# Side-chain swaps in a nanobody against a Thalassospira protein

The target was a carboxymuconolactone decarboxylase-like domain-containing protein from Thalassospira.

Target sequence: MSRFDVPKSSPKIFEAMLGLATSLEDSPQIPRVLRDLVECRVSQINGCSHCLRMHAKSHADHGGDAIKVTMLAVWRAAKGYDEAERAALDWAECLTEAVDQDRISQSYRKLVDHFEEDAISELTCIISTMNAWNRLGIAQHELA

Starting nanobody, numbered sequentially along the chain: EVQLVESGGGLVQAGGSLRLSCVASGIDIEDEALAWYRQPPGNERDWVATIWRESKFYADSVKGRFTVSRDNAKNTLYLQMNSLEPEDTATYYCWDWFNYIWGQGTLVTVSS

Co-folded model of the target and the binder:
Amino acid sequence: MSRFDVPKSSPKIFEAMLGLATSLEDSPQIPRVLRDLVECRVSQINGCSHCLRMHAKSHADHGGDAIKVTMLAVWRAAKGYDEAERAALDWAECLTEAVDQDRISQSYRKLVDHFEEDAISELTCIISTMNAWNRLGIAQHELA
Amino acid sequence: EVQLVESGGGLVQAGGSLRLSCVASGIDIEDEALAWYRQPPGNERDWVATIWRESKFYADSVKGRFTVSRDNAKNTLYLQMNSLEPEDTATYYCWDWFNYIWGQGTLVTVSS
């Protein structure tokens, strides 16, 4: 059941958000499979079932290992994630959960071991945008 | 049931043109955010173009050569591809952002 509909009620704002989403689609800094995995994790934390379903499907469509999505909620304890994936997932959690600057600084130090500045900037934009879409989704829709 | 069916693919010489169609059923495309993606052989699926009402967005690699459009009366999404290059060779898919549904794809081969 829908509470309201951003595309219908705020078409110019939705157009701008769609433009941002498509700019991220045209950005090559973060591998697609890693982007999908990060977006799944952010969507899990924010409780957006629609977004999680979409990005889990995208991950599979791009040849991602389905076990990585299945185990994602416990990625810290699970095997099968390389150090770059772990750094990106930690970054996603830090920026999605309540702000803690010491934790963010620690996560950033690991991040720079695996990603150049341009990739870190893109990853941060991916995470921030996914949080925005998650919030819009959970605000507009009851249970899916 | 929502379905998207692509057609119009084929073999075309470099520099040529082709128009792809994506017929939708189970939805009215007028209010959907729709996109074209393509998957070159052995590669990831890449975004090509998105249409939302009157707004159109294009990947840098196709800007100026491809035009996305729709005909609401026919419930059909189009991709007009001009000045085709061999690197445009791919299976082209239409995608519905709101329903997260892919079509089955249509193959475009651009020969040099």
């Amino acid at each position: 059941m829908s509470r309201f509909d951003v595309p219908k009620s705020s078409p110019k704002i939705f157009e701008a958000m769609l433009g941002l989403a498509t700019s991220l689609e045209d950005s090559p800094q973060i591998p697609r499979v890693l982007r999908d995995l990060v977006e799944c994790r952010v969507s899990q934390i924010n409780g957006c079932s629609h977004c999680l379903r979409m990005h889990a499907k995208s991950h599979a469509d791009h040849g991602g290992d389905a076990i990585k999505v299945t185990m994602l909620a416990v990625w810290r304890a699970a095997k099968g994630y390389d150090e770059a994936e772990r750094a990106a997932l930690d970054w996603a959690e830090c920026l999605t959960e309540a702000v803690d600057q010491d934790r963010i600084s620690q996560s950033y130090r690991k991040l720079v071991d695996h990603f150049e500045e341009d990739a870190i900037s893109e990853l941060t934009c991916i995470i921030s945008t996914m949080n925005a879409w998650n919030r819009l989704g959970i605000a507009q829709h009851e249970l899916a | 049931e929502v379905q998207l069916v692509e057609s119009g693919g084929g073999l075309v010489q470099a520099g040529g043109s082709l128009r792809l169609s994506c017929v939708a059923s189970g939805i009215d495309i007028e209010d959907e955010a729709l996109a074209w993606y393509r998957q070159p052989p052995g590669n990831e699926r890449d975004w090509v173009a998105t249409i939302w009402r009157e707004s159109k967005f294009y990947a840098d690699s196709v800007k100026g050569r491809f035009t996305v459009s729709r005909d609401n009366a026919k419930n059909t999404l189009y991709l007009q591809m001009n000045s085709l290059e061999p690197e445009d060779t791919a299976t082209y898919y239409c995608w519905d952002w709101f329903n997260y549904i892919w079509g089955q794809g249509t193959l475009v081969t651009v020969s040099s």

All structures and binding effects here are model predictions, and experiments might show something different.

## CDR2 and the target helix around E15

The first step was S55A, in the binder's CDR2, and the modelled interface improved. S55 had rested against target E15 and formed a hydrogen bond with it. Alanine has no hydroxyl, so it gave up the bond, but it kept the contact.

Apparently that bond was worth little, as can happen when water is an equally good partner for both side chains. The A55 design became the reference, meaning the best design so far and the basis for the next swap.

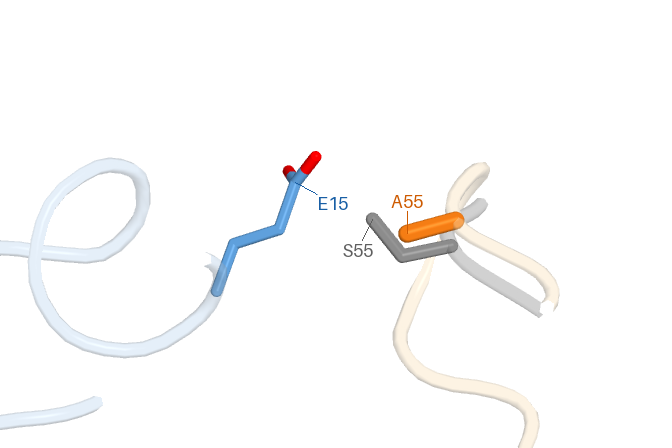
S55A beside target E15, with the old side chain in gray, the new one in orange and the target residue in blue. Each close-up shows one of several predicted models, with close polar atoms joined by dashes; the discussion ignores those that don't recur across predictions.

Two positions along CDR2 came F57Y, which ranked far lower than the reference. F57 lay across target L18, G19 and T22, where the glycine leaves room for a flat ring against the helix. Tyrosine kept those contacts and added a hydrogen bond to the backbone of target E15.

Elsewhere, binder Y37 lost its packing against target E25, and binder E44 lost a hydrogen bond to the backbone of target R32. Accommodating the hydroxyl may have shifted the binder at a cost the new bond could not repay. F57 stayed.

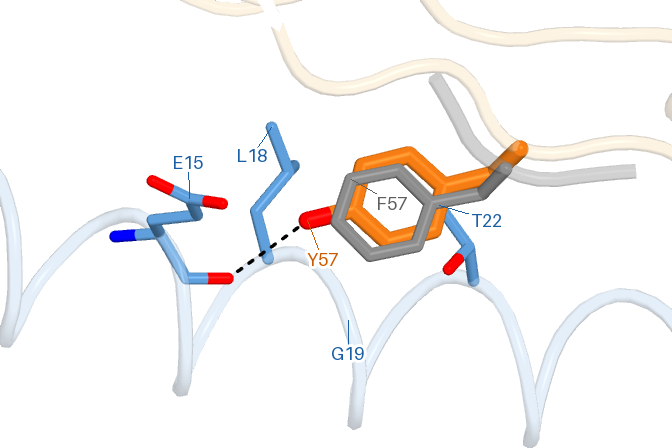
F57Y with target E15, L18, G19 and T22.

## CDR3 near target L18

With W97M, in CDR3, the nanobody was predicted to bind far better. In the reference, W97 had touched target L18 and A21, whereas methionine kept L18 and reached target W133. Nearby, binder Y100 settled against target K57 and S58 and gained a hydrogen bond to target D61.

A slimmer, flexible hydrophobic side chain may have let the loop seat more comfortably than the rigid indole did. The same Y37 and E44 contacts vanished here as in the previous step, so their loss alone was a poor guide to the outcome. M97 joined A55 in the reference.

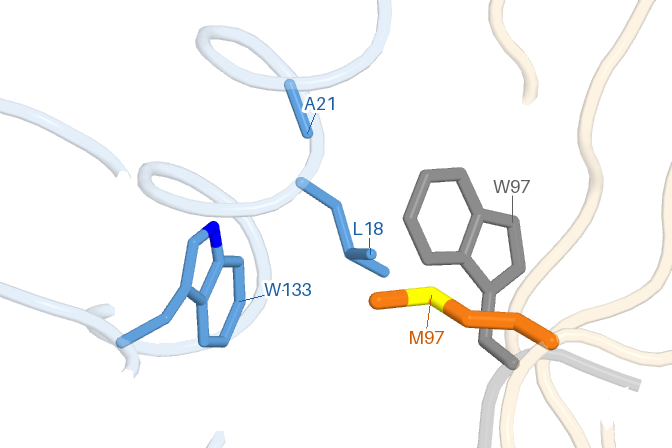
W97M with target L18, A21 and W133.

## CDR2 along the target from P7 to T22

The next step, R53Q in CDR2, ranked far lower. R53 had only grazed target P7, K8 and P11, yet the glutamine variant could not be placed on the target with confidence. Such light contacts did not explain so large an effect. Arginine may have mattered for the loop's shape or the binder's charge, and it was retained.

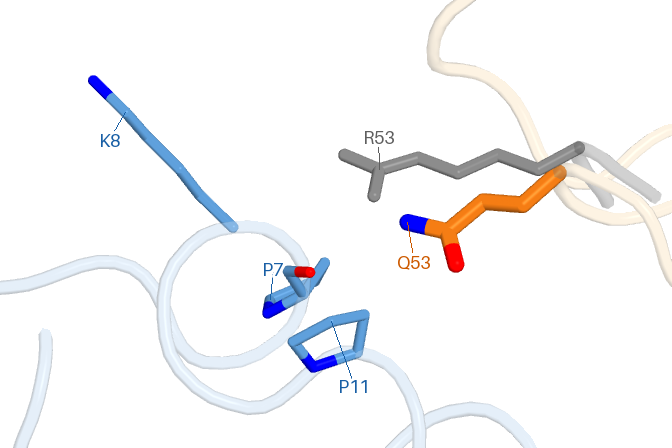
R53Q laid onto the reference pose, near target P7, K8 and P11.

Next door, W52F made the modelled interface deteriorate sharply. W52 covered a broad, largely nonpolar patch made of target P7, P11, F14, E15 and L18, and phenylalanine touched all the same residues. Binder R53 even gained contact with target P11, as did binder M97 with target F14.

However, binder Y37 lost its hydrogen bond to target E25, and binder Y100 came away from target S58. The smaller ring probably filled the patch less completely, with consequences across the interface. The reference kept W52.

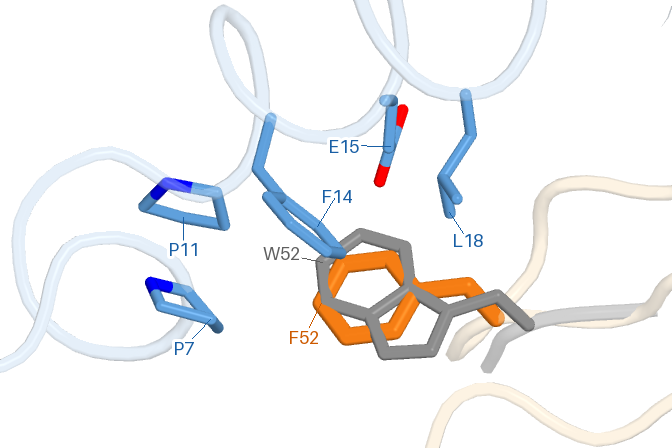
W52F with target P7, P11, F14, E15 and L18.

F57H was predicted to bind far worse. Where phenylalanine had pressed against target L18, G19 and T22, histidine left L18 and only brushed the other two. Its smaller, more polar ring seemed a poor cover for this stretch of helix, and the swap was dropped.

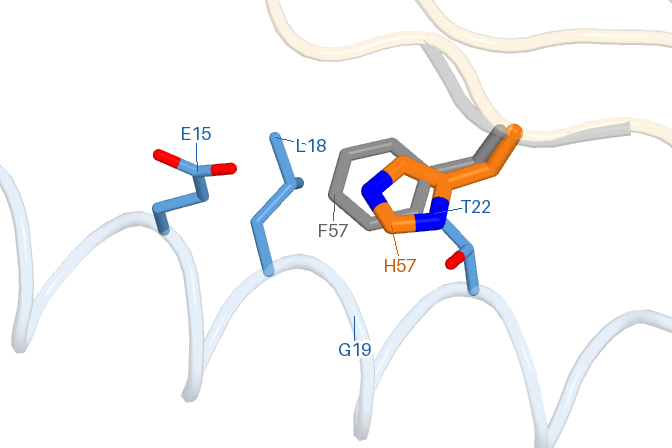
F57H with target E15, L18, G19 and T22.

F57Y was then tried on the reference that carried M97, and it ranked lower. Tyrosine again preserved the contacts with target L18, G19 and T22 and bonded to the backbone of E15. This time nothing was lost elsewhere, so the contacts offered no clear cause. One possibility was that taking the hydroxyl out of water cost more than its bond returned.

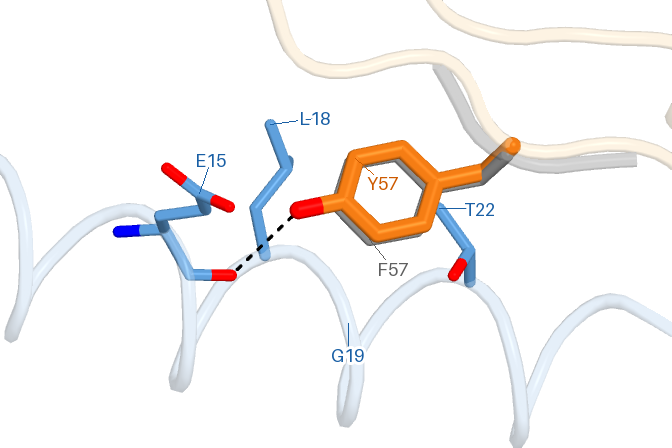
F57Y in the M97 design, with target E15, L18, G19 and T22.

## CDR1 and CDR2 around target F14 and L18

Pairing E32A in CDR1 with F57Y gave a design predicted to bind worse. Binder position 32 had no lasting contact with the target as either glutamate or alanine, and Y57 sat as before, bonded to the backbone of target E15. Binder E44 gained contact with target R32, while binder Y100 lost its hydrogen bond to target D61. The outcome resembled that of F57Y alone, and neither swap was kept from this step.

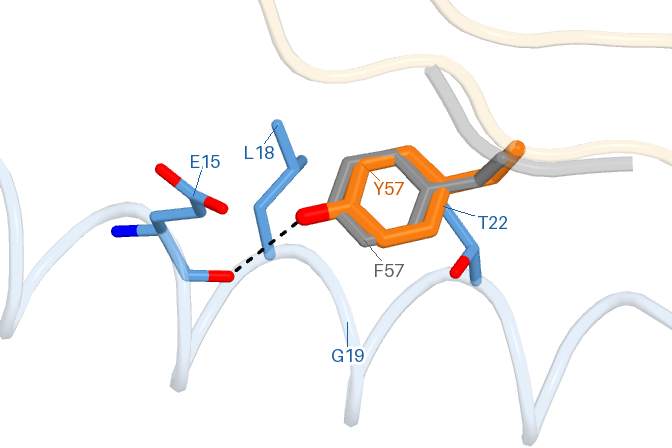
The F57Y swap of this pair, with target E15, L18, G19 and T22.

When K56T accompanied F57Y in CDR2, the design ranked far lower. K56 had made no stable contact with the target, and the variant had no reliable binding pose from which to read new contacts. Since the drop exceeded that of F57Y alone on the same reference, K56 may have contributed indirectly, through charge or loop conformation. The pair was discarded.

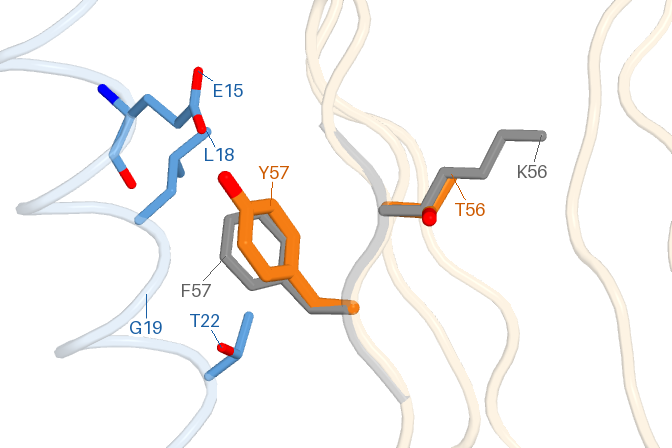
K56T and F57Y overlaid on the reference pose, with target E15, L18, G19 and T22.

R53Y put an aromatic ring at the edge of the CDR2 interface and was predicted to bind far worse. As with glutamine, the arginine's glancing contacts with target P7, K8 and P11 gave way to an uncertain placement of the whole binder. Both replacements removed a positive charge, a plausible common cause that the contacts could not confirm. R53 remained.

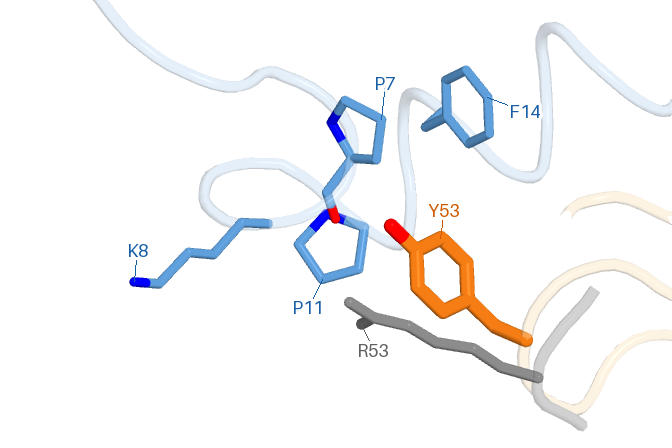
R53Y laid onto the reference pose, with target P7, K8, P11 and F14.

The next step combined D31T in CDR1 with F57Y, and the modelled interface deteriorated. Neither aspartate nor threonine at binder position 31 engaged the target consistently. Y57 once more lay on target L18, G19 and T22 and bonded to the backbone of E15. Removing the acidic side chain did not visibly offset the tyrosine, so the reference stood.

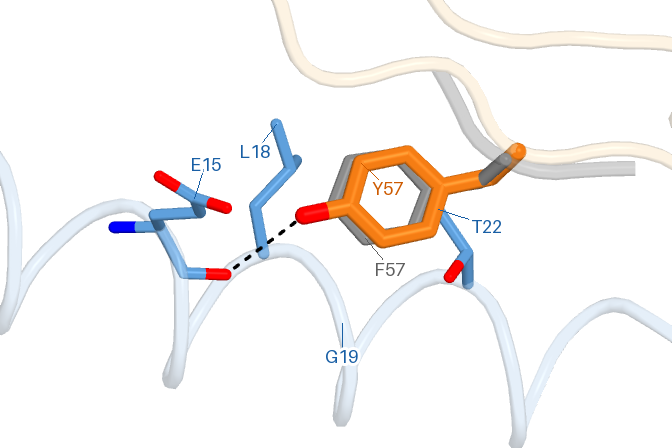
F57Y from the step with D31T, beside target E15, L18, G19 and T22.

E32A and A33V, adjacent swaps in CDR1, together ranked higher. Position 32 still made no steady contact. A33 had only just reached target L18, whereas valine fitted against both F14 and L18. Binder F98 also gained a hydrogen bond from its backbone to target H50.

Valine's extra methyl groups plausibly filled a gap over the hydrophobic patch. A33V was never tested alone, however, so the gain belonged to the pair. Both swaps entered the reference alongside A55 and M97.

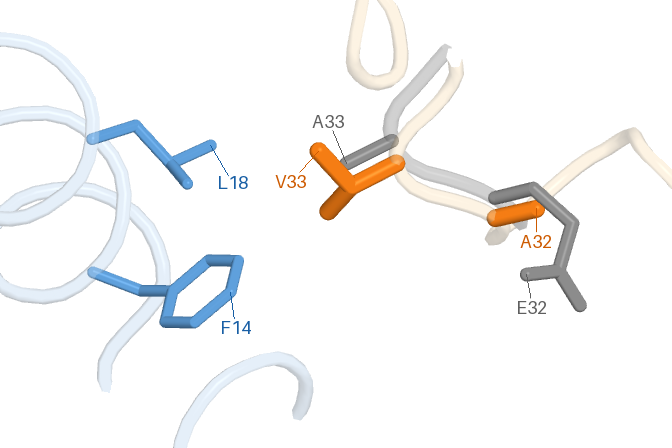
E32A and A33V with target F14 and L18.

## Binder position 57 and the CDR3 loop

F57W in CDR2 and Y100F in CDR3 left the ranking about the same. Tryptophan kept target L18, G19 and T22 and extended to E15. Y100 had leaned on target K57, S58 and D61, with a hydrogen bond to D61, while F100 lacked that bond and touched M54 and S58.

Both swaps might have been neutral, or a gain from one might have cancelled a loss from the other. Neither was carried forward.

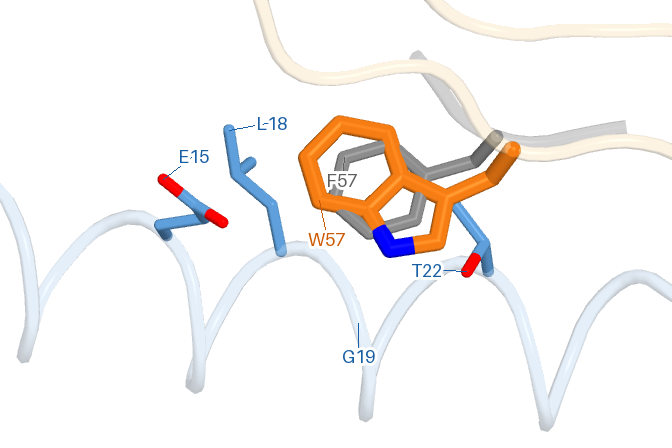
F57W with target E15, L18, G19 and T22.

After N99D in CDR3, predicted binding was essentially unchanged. Neither asparagine nor aspartate held a contact with the target, which probably explained why the added negative charge mattered so little. The reference kept N99.

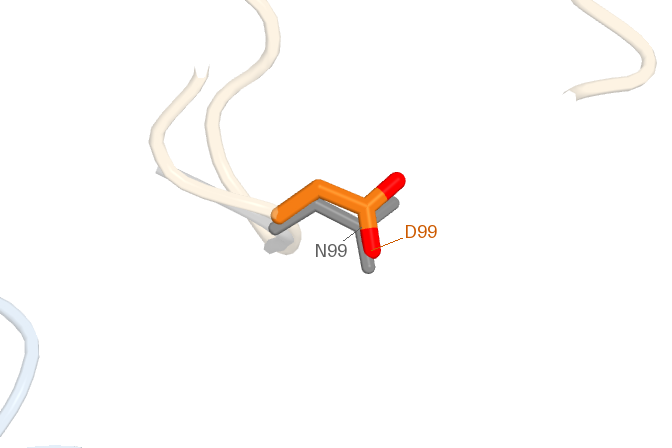
N99D, with no target residue close enough to be drawn.

Combining F57Q in CDR2 with F98Y in CDR3 sent the design far lower in the ranking. In the reference, F57 covered target L18, G19 and T22, while F98 rested on target F14 and bonded through its backbone to target H50. The variant's pose was too uncertain to interpret. Both swaps added polarity at hydrophobic contacts, and either or both could have been responsible. They were set aside.

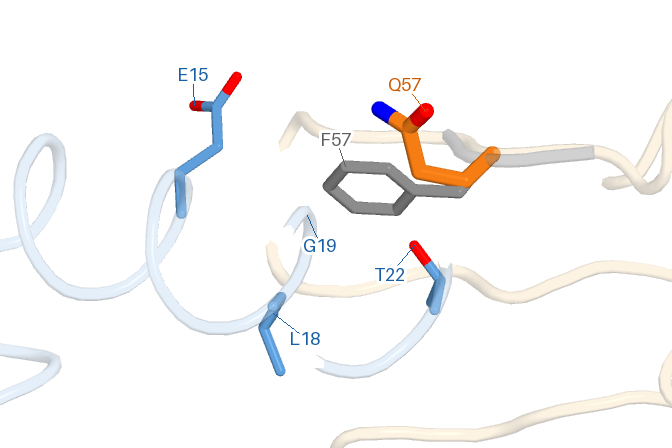
F57Q laid onto the reference pose, with target E15, L18, G19 and T22.

## The whole interface

The best design overall carried E32A, A33V, S55A and W97M. It ranked far higher than the starting nanobody, and its interface was predicted with confidence.

Final sequence: EVQLVESGGGLVQAGGSLRLSCVASGIDIEDAVLAWYRQPPGNERDWVATIWREAKFYADSVKGRFTVSRDNAKNTLYLQMNSLEPEDTATYYCWDMFNYIWGQGTLVTVSS

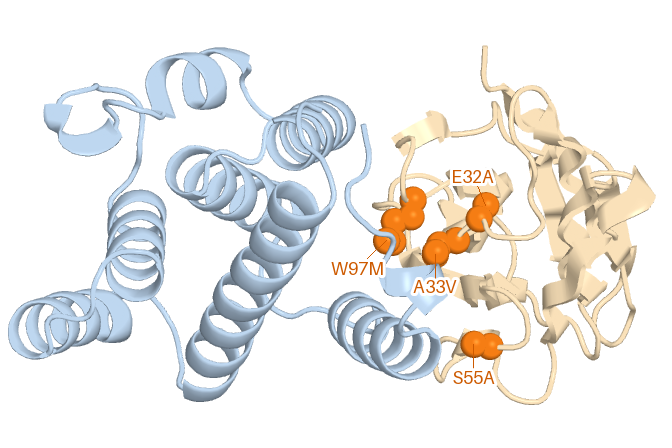
The final complex, with the target in pale blue, the binder in pale orange and the side chains that differ from the start as orange spheres.

The predictions favored close hydrophobic cover of the target helix bearing F14, L18 and T22. On the binder, that meant a broad tryptophan at 52, phenylalanines at 57 and 98, a flexible methionine at 97 and a small alanine at 55. Valine at 33 was favored together with alanine at 32.

Around this core, binder W47 and T50 lay against target T22. Hydrogen bonds ran from binder Y37 to target E25, from the backbone of binder D60 to target D26, and from binder Y100 to target D61. Of these positions only 100 was varied, and phenylalanine was tolerated there alongside W57.

The predictions argued against shrinking W52, returning to tryptophan at 97, or replacing R53 with glutamine or tyrosine, and they suggested caution with K56 and F98. At 57, they favored a large, mostly nonpolar ring over histidine or tyrosine, even when tyrosine offered an extra hydrogen bond.